The target is a bacterial glutathione S-transferase: MFESGAILIYLAEKTGKLLPHEAGDRARVIEWLMFQMASVGPMFGQLGHFRNAAPEKVPYAISRYEKEAQRLLGVLEHQLTDKTYIAITYSIADIATYPWVAVTTSSYMGQSLAQFPNVQRWIATMESRPAVQTGMAILTPKYNSDYGVLA

The starting design is a 91-residue minibinder: SQAEKEAVKTREVKAELVELHEQVVDQEIILKEAHDRILELKEEVEGQPNAAELKHLMAMVVIMAAEVVADNGAQSPENKEFLQEMQDAHN

The predicted pose of the binder on its target:
């Protein structure tokens, strides 16, 4: 869904924040924003659907999307090597990606972080931000119950 | 003269007040746009059970709005009330 990326870009341009003005850095942030919109959101969303919302279990689909989620976590792991944030500076790329990763790697959703120490560090960094705590409250027990995910 | 020094200081204070007022107006516009968008998303979520994409979008917009408030250093009663209204509207 491109709608979320467009909204984040719009707000970043209006505020002058969370999206670099320098063309190269801006392109880097947009690149990783597109990674979230084209891969992380859709694939983590499909995993959640087949595990928790589908009218019957489809083990092959669950296994396939679990493997894709692990592959995408591996892409993030590599990108986060020696980096605090996905695109070097804290940006809309991190804000777009974090809610999906946090929900999908929760203990209830079962995506293991054991092989992804850089993603683990990034999650801890994001969780420490008061603004992230405020926004993730939207995904509280009501939303977690919809996914079948623990609070 | 003393009168001239006080006139210069008065002009400097007035210029600073204009700049601060413009900053407050800009923040209010940004927060209003974020608030309006959150209300639109809330209505869409309530009409669509299990709309995971919309719920994540709401979280993203709230994170971004809260970062703008924190980064500007603005802890005005209006900004705090706005963030509380976003949380209350979710519940």
């Amino acid at each position: 869904m491109f709608e979320s990326g467009a909204i984040l870009i719009y707000l970043a341009e209006k505020t002058g924040k969370l999206l670099p003005h320098e063309a190269g850095d801006r392109a880097r942030v947009i690149e990783w924003l597109m990674f979230q919109m084209a891969s992380v959101g859709p694939m983590f969303g499909q995993l959640g659907h087949f595990r928790n919302a589908a009218p019957e279990k489809v083990p092959y689909a669950i296994s396939r999307y679990e493997k894709e989620a692990q592959r995408l976590l591996g892409v993030l792991e590599h990108q986060l090597t020696d980096k605090t944030y996905i695109a070097i500076t804290y940006s809309i790329a991190d804000i777009a990606t974090y809610p999906w990763v946090a929900v999908t790697t929760s203990s209830y959703m079962g995506q293991s972080l054991a092989q992804f120490p850089n993603v683990q560090r990034w999650i801890a960094t994001m969780e420490s931000r008061p603004a992230v705590q405020t926004g993730m409250a939207i995904l509280t027990p009501k939303y977690n119950s919809d996914y079948g995910v623990l609070a | 003269s003393q009168a001239e020094k006080e006139a210069v200081k008065t002009r400097e204070v007035k210029a600073e007040l204009v700049e601060l007022h413009e900053q407050v107006v800009d923040q209010e516009i940004i927060l209003k746009e974020a608030h309006d968008r959150i209300l639109e998303l809330k209505e869409e979520v309530e009409g669509q059970p299990n709309a995971a994409e919309l719920k994540h979008l709401m979280a993203m917009v709230v994170i971004m709005a809260a970062e703008v408030v924190a980064d500007n250093g603005a802890q005005s009663p209006e900004n705090k009330e706005f963030l509380q209204e976003m949380q209350d509207a979710h519940n």

The site is a mostly helical patch of the target. The binder's third helix lies across a greasy surface that includes the target's Leu8, Leu11, Ile95, Ala96 and Ile138, with the target's Lys17, Tyr90 and Arg129 along one edge. All structures and binding effects here come from computation, not measurement. Each candidate carries replacements in the binder and is compared with the template, the best design so far.

Is the binder predicted to be any worse after V8A? Its Val8 sits in the first helix and has no steady contact with the target.

Prediction: No, it binds about the same. The pose shifts, but alanine makes no steady contact either, so trimming this side chain probably costs the interface little. The starting design remains the template.

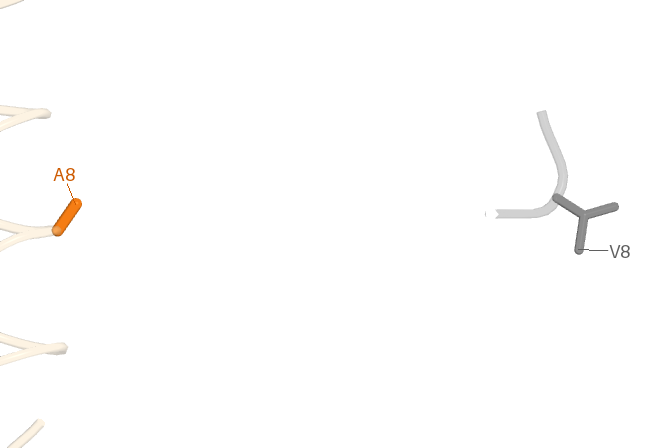
V8A, with no target residue near enough to draw; close-ups show old side chains in gray, new ones in orange and target residues in blue. Throughout, dashed lines are the polar contacts of just the one model drawn; the discussion ignores those that don't recur across predictions.

Is E67L expected to leave the target bound more firmly? Glu67, in the binder's third helix, hydrogen-bonds to the target's Tyr90, rests against Ala131 and forms a salt bridge with Arg129.

Prediction: No, less firmly. The candidate has no reliable pose and is dropped. Leucine can neither accept a hydrogen bond nor balance arginine's charge, which likely explains the loss.

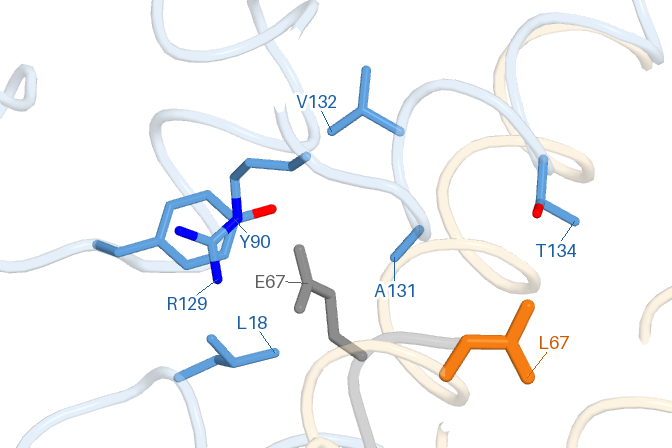
E67L beside the target's Tyr90, Arg129 and Ala131.

What should we expect from H90M? The binder's His90, near the end of its fourth helix, has no lasting contact with the target.

Prediction: Roughly unchanged binding. Methionine reaches the target's Ile138, but this peripheral touch apparently adds little, and the template stands.

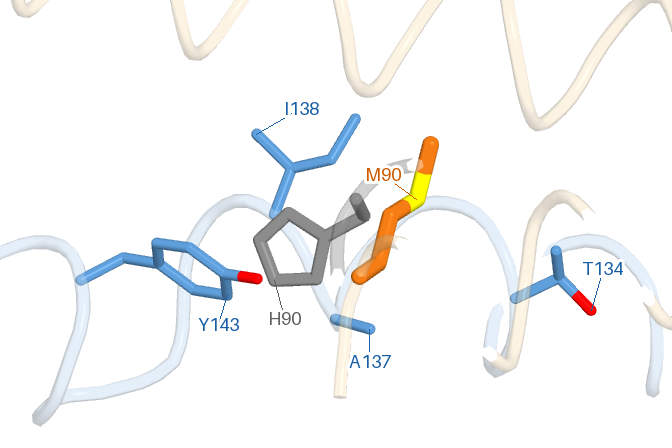
H90M near the target's Ala137, Ile138 and Tyr143.

If we swap in V45I and M60I, does the modelled binder hold on differently? Val45, in its second helix, makes no steady contact, while Met60, in the third, nestles against the target's Leu8, Ile95 and Ala96.

Prediction: Not really; the hold is much as before. Ile45 stays out of contact, and Ile60 keeps methionine's partners while adding the target's Pro99. One hydrophobic side chain seems able to stand in for another here. Neither replacement is kept.

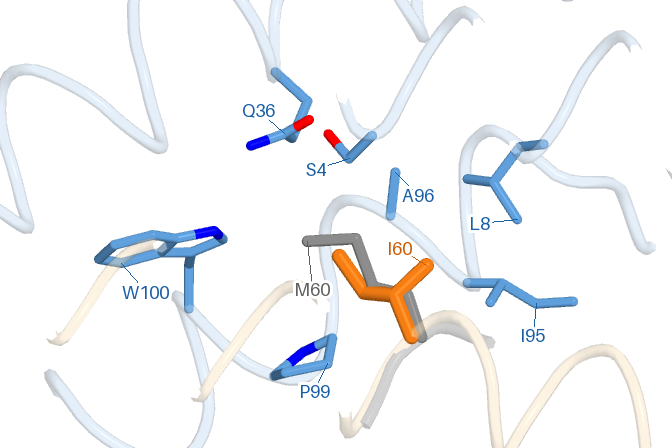
M60I among the target's Leu8, Ile95, Ala96 and Pro99.

How do E53D, V61Q, M64F and E67M together affect computed binding? All lie in the binder's third helix. Glu53 leans on the target's Trp100, Val61 grazes Ile7 and Leu11, and Met64 fits among Leu8, Leu11, Ala12, Leu18 and Ile92. Glu67 pairs with the target's Tyr90 and Arg129.

Prediction: Unfavourably; binding suffers. No dependable pose emerges, and the set is discarded. Losing the acid at 67 could be enough, as with E67L, though a rigid phenylalanine may also fit poorly where flexible Met64 lay.

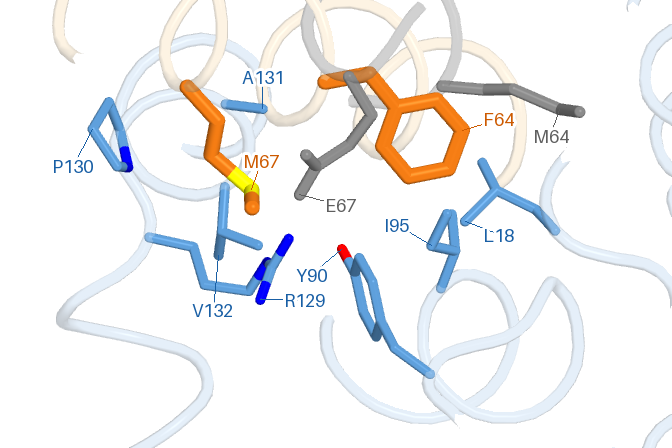
M64F and E67M near the target's Leu18, Tyr90, Ile95 and Arg129.

Is the binder predicted to bind worse after E33L, M64W, E67H and D71I? Its Glu33, Glu67 and Asp71 form salt bridges with the target's Lys14, Arg129 and Lys17 respectively, while Met64 occupies the hydrophobic pocket around Leu11.

Prediction: Yes, it is expected to bind worse. Its placement is uncertain, so the template stays. Stripping away acids that face positive charges plausibly hurts, as might crowding the pocket with tryptophan, but these effects cannot be separated.

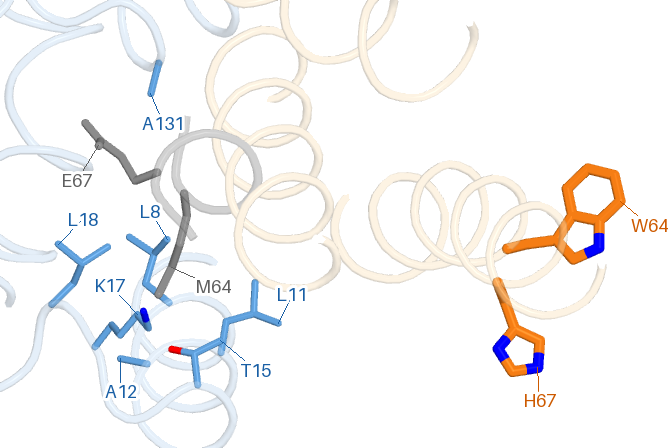
M64W and E67H with the target's Leu8, Leu11, Leu18 and Ala131.

Would E53L, H56Y, M60F and E67F be expected to give a firmer grip? Along the binder's third helix, Glu53 touches the target's Trp100, His56 touches Pro99 and Trp100, Met60 meets Leu8, Ile95 and Ala96, and Glu67 bridges to Arg129.

Prediction: No, a looser one. This candidate also lacks a trustworthy pose and is set aside. The added rings may be too bulky, although the missing acid at 67 is again a likely contributor.

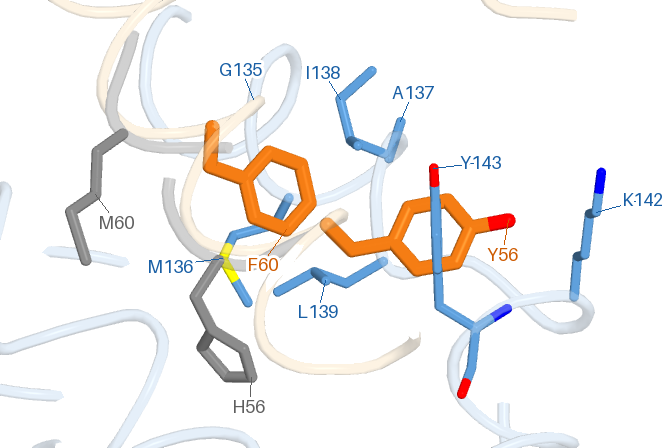
H56Y and M60F, shown with the target's Gly135, Ile138, Leu139 and Tyr143.

What happens if M60D and V61A are applied? The binder's Met60 lies against the target's Leu8, Ile95 and Ala96, and neighbouring Val61 only brushes Ile7 and Leu11.

Prediction: Expect weaker binding, most likely. No clear pose is found, and the template is unchanged. Aspartate is the main suspect, since burying a charge among nonpolar side chains is costly, but V61A is not tested alone.

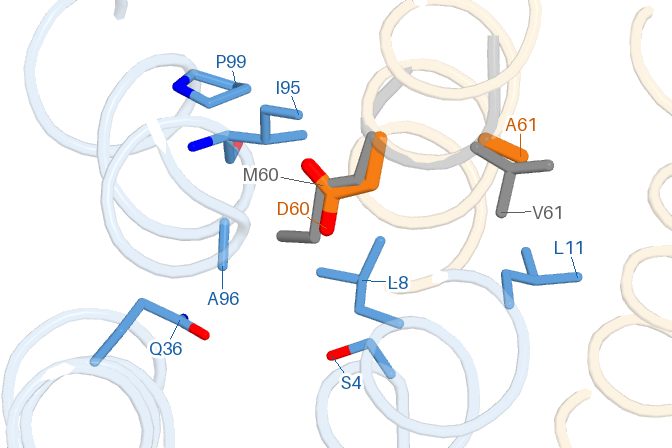
M60D and V61A near the target's Leu8, Leu11, Ile95 and Ala96.

Does swapping in H90Y change the predicted hold? The binder's His90, in the fourth helix, still has no steady partner on the target.

Prediction: Yes, it holds on better, and this becomes the template. The new tyrosine lies against the target's Ile138, and the pose shifts. The binder's Gln27 now hydrogen-bonds to the backbone of the target's Thr15, while its Ile30 and Ala34 meet the target's Lys14 and Leu11. Methionine also reached Ile138 without helping, so the gain may owe more to the new seating than to that contact.

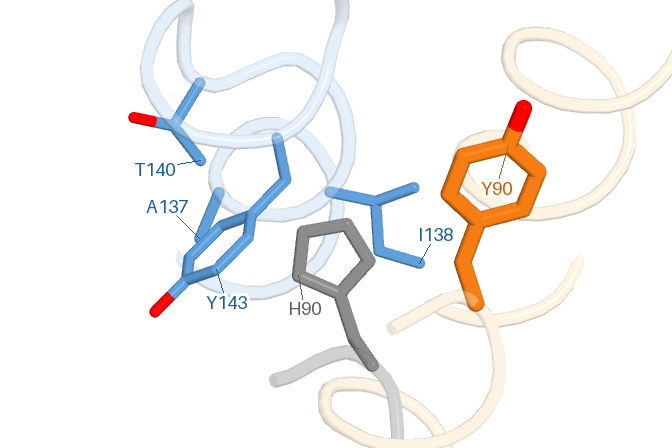
H90Y beside the target's Ala137, Ile138 and Tyr143.

What is the effect of A34M, L57Y, I63Y and A66W? The binder's Ala34, in the second helix, touches the target's Leu11. In the third, Leu57 meets Ser4 and Ile7, Ile63 sits against Ile95, Ala131, Val132 and Gly135, and Ala66 faces Ala131.

Prediction: Very unfavourable; binding suffers badly. The candidate has no convincing pose and goes no further. Every replacement adds bulk, and the target's small Ala131 and Gly135 let the helix approach closely, probably leaving too little room for large rings.

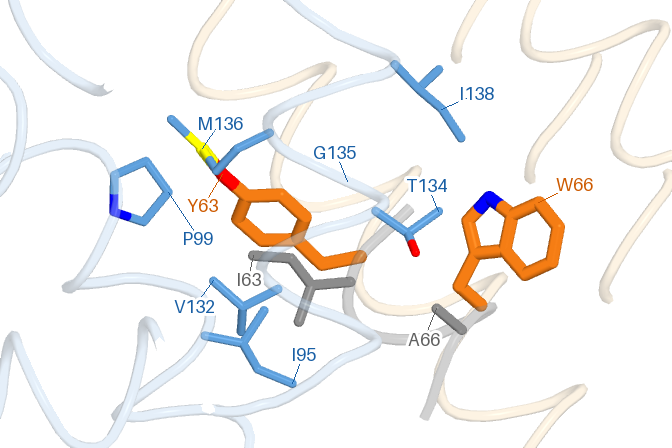
I63Y and A66W against the target's Ile95, Val132, Thr134 and Gly135.

Is predicted binding worse after L41H and Y90V? The binder's Leu41, in the second helix, touches the target's Glu3, and its Tyr90 rests on Ile138.

Prediction: No, it binds far better, and both replacements enter the template. His41 has no steady contact, Val90 touches the target's Gln133, and the pose moves again. The contacts gained by the binder's Gln27, Ile30 and Ala34 disappear, but its first helix engages: its Lys14 hydrogen-bonds to the backbone of the target's Phe2 and, along with its Val18, lies against Ile7. This rearrangement may explain the gain, though neither replacement can be credited alone.

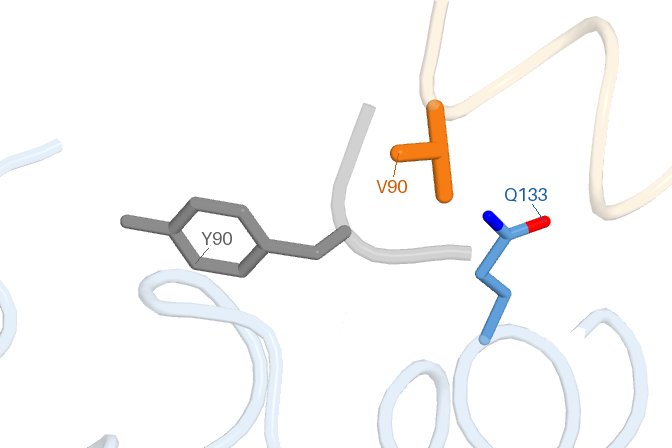
Y90V next to the target's Gln133.

Is the M60S candidate expected to bind the target more firmly than the template does? The binder's Met60 still sits against the target's Leu8, Ile95 and Ala96.

Prediction: No, just as firmly, so the template keeps methionine. Serine still touches Leu8 and Ile95 and hydrogen-bonds to the latter's backbone, while the binder's Glu53 gains a hydrogen bond to the target's Ser4. These bonds may offset the lost packing. A small, uncharged polar group thus seems acceptable here.

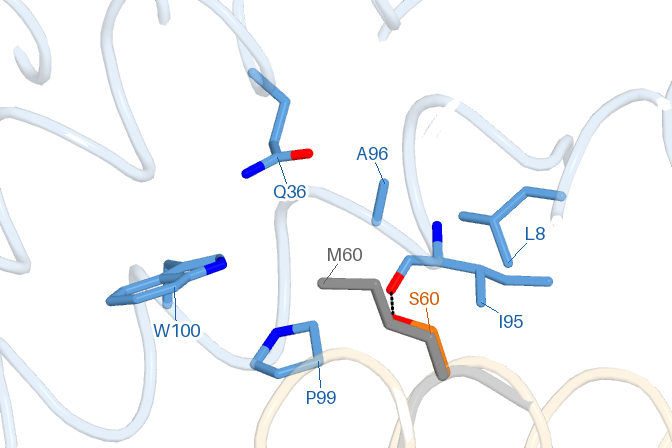
M60S among the target's Leu8, Ile95 and Ala96.

What would V90M do? The binder's Val90 touches the target's Gln133 at the rim of the interface.

Prediction: Expect little change in binding. Methionine meets the same glutamine, so its extra length appears to buy nothing, and valine stays.

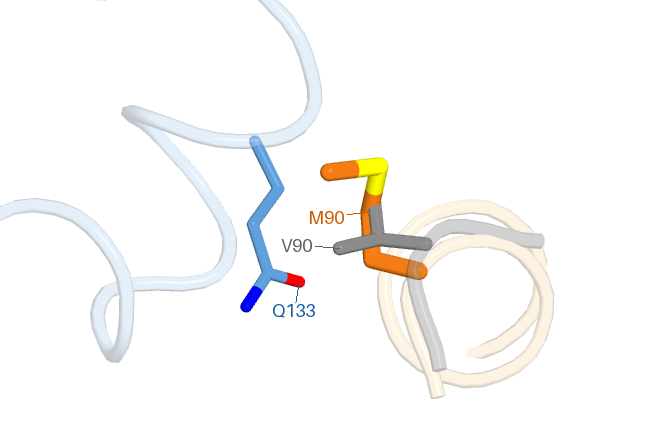
V90M next to the target's Gln133.

With L31V, M64Q, E67R and M86V swapped in, is the modelled hold any different? The binder's Leu31 skims the target's Thr134, and its Met86 rests on that same residue. Met64 fills the pocket around the target's Leu11 and Ile95, and Glu67 pairs with Tyr90 and Arg129.

Prediction: Yes, it loses much of its hold. No credible pose remains, and the candidate is dropped. Arginine at 67 would set like charges face to face, and glutamine at 64 would put a polar amide in a greasy pocket. Either could contribute.

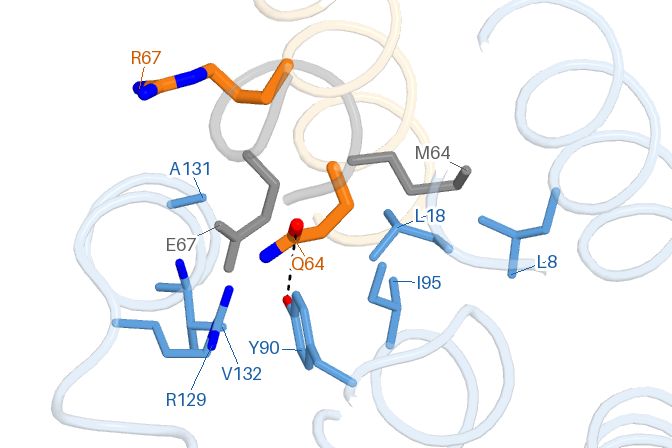
M64Q and E67R near the target's Leu8, Leu18, Tyr90 and Arg129.

How does computed binding respond to H56K and A66I? In the binder's third helix, His56 contacts the target's Pro99, Trp100, Leu139 and Tyr147, and Ala66 contacts Ala131.

Prediction: Neutrally; binding is essentially unaltered. Lys56 trades Tyr147 for Val103, and Ile66 adds the target's Thr134. Meanwhile the binder's His35 loses a hydrogen bond to the Thr134 backbone, and its Ile38 and Leu39 leave the target's Ile138. Gains and losses may cancel, and neither replacement is adopted.

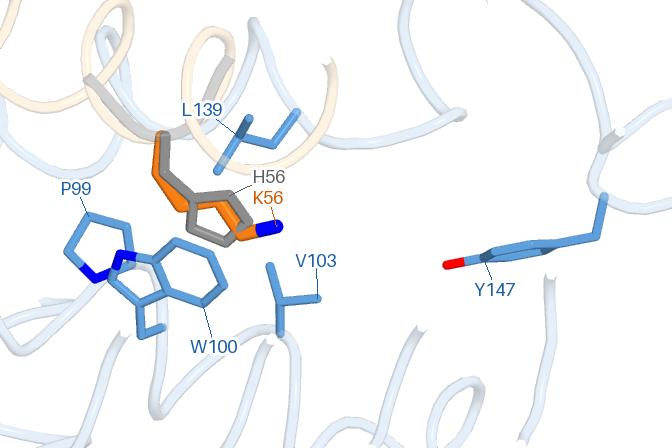
H56K with the target's Pro99, Trp100, Val103, Leu139 and Tyr147.

Is the binder predicted to be worse off after H35F, E67D, A70I and V90H? Its His35 hydrogen-bonds to the backbone of the target's Thr134 and touches Ile138. Glu67 pairs with the target's Tyr90 and Arg129, Ala70 has no steady contact, and Val90 meets Gln133.

Prediction: No, it binds better, and the whole set is kept. Asp67, shorter but still acidic, preserves glutamate's interactions. Phe35 gives up the hydrogen bond and spreads over the target's Ala137, Ile138 and Tyr143, while Ile70 reaches Pro130 and Ala131, and His90 touches Glu127 and Gln133. Elsewhere, the binder's Leu39 gains Tyr143, though its Val68 and Gln87 lose touch with Lys17 and Gln133. Broader packing around an intact salt bridge is a plausible cause, but no single replacement is isolated.

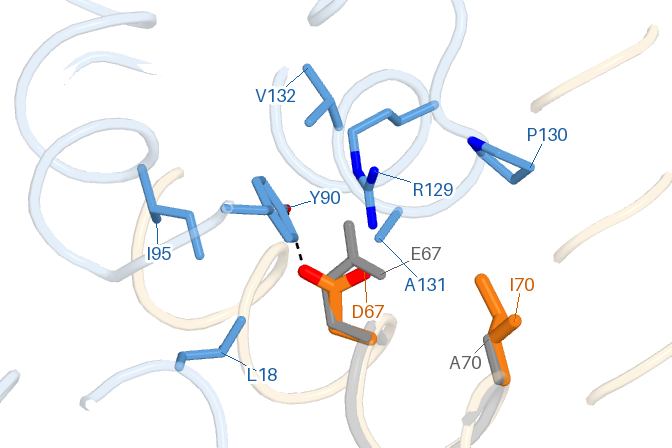
E67D and A70I beside the target's Tyr90, Arg129, Pro130 and Ala131.

That candidate is the best overall, with a confidently modelled interface and far better predicted binding than the start. It carries H35F, L41H, E67D and A70I, with position 90 back at histidine: SQAEKEAVKTREVKAELVELHEQVVDQEIILKEAFDRILEHKEEVEGQPNAAELKHLMAMVVIMAADVVIDNGAQSPENKEFLQEMQDAHN

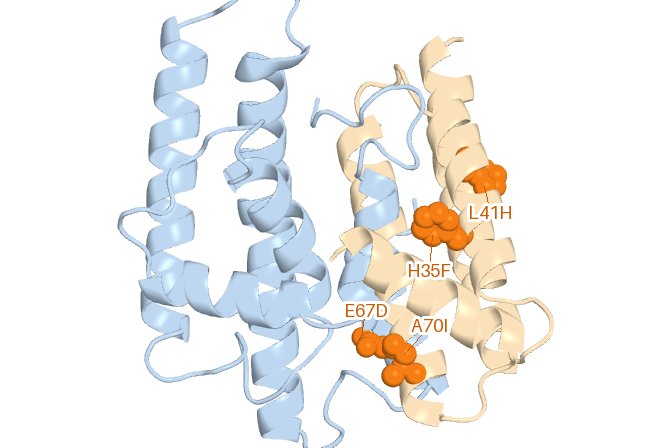
The final complex, with the target in pale blue, the binder in pale orange and side chains that differ from the start as orange spheres.

The predictions favor a third helix that lays moderately sized hydrophobic side chains on the target, notably the binder's Met60, Val62, Ile63 and Met64, with an acid at 67 facing the target's Tyr90 and Arg129. Glutamate and aspartate both serve there, and every candidate without one is predicted to fare worse. Position 60 accepts isoleucine or serine, and 66 accepts alanine or isoleucine. Met64 looks worth keeping, although it is only ever replaced together with Glu67.

Around that core, the favored design places Phe35 over the target's Ile138 and Tyr143, Ile70 on Pro130 and Ala131, and its first helix along Ile7 and Tyr10. Binder position 90 takes varied side chains and may matter mainly through the pose. The predictions argue against a neutral or positive residue at 67 and, less certainly because these changes come in groups, against a buried charge at 60 or large aromatic rings at 60, 63, 64 and 66.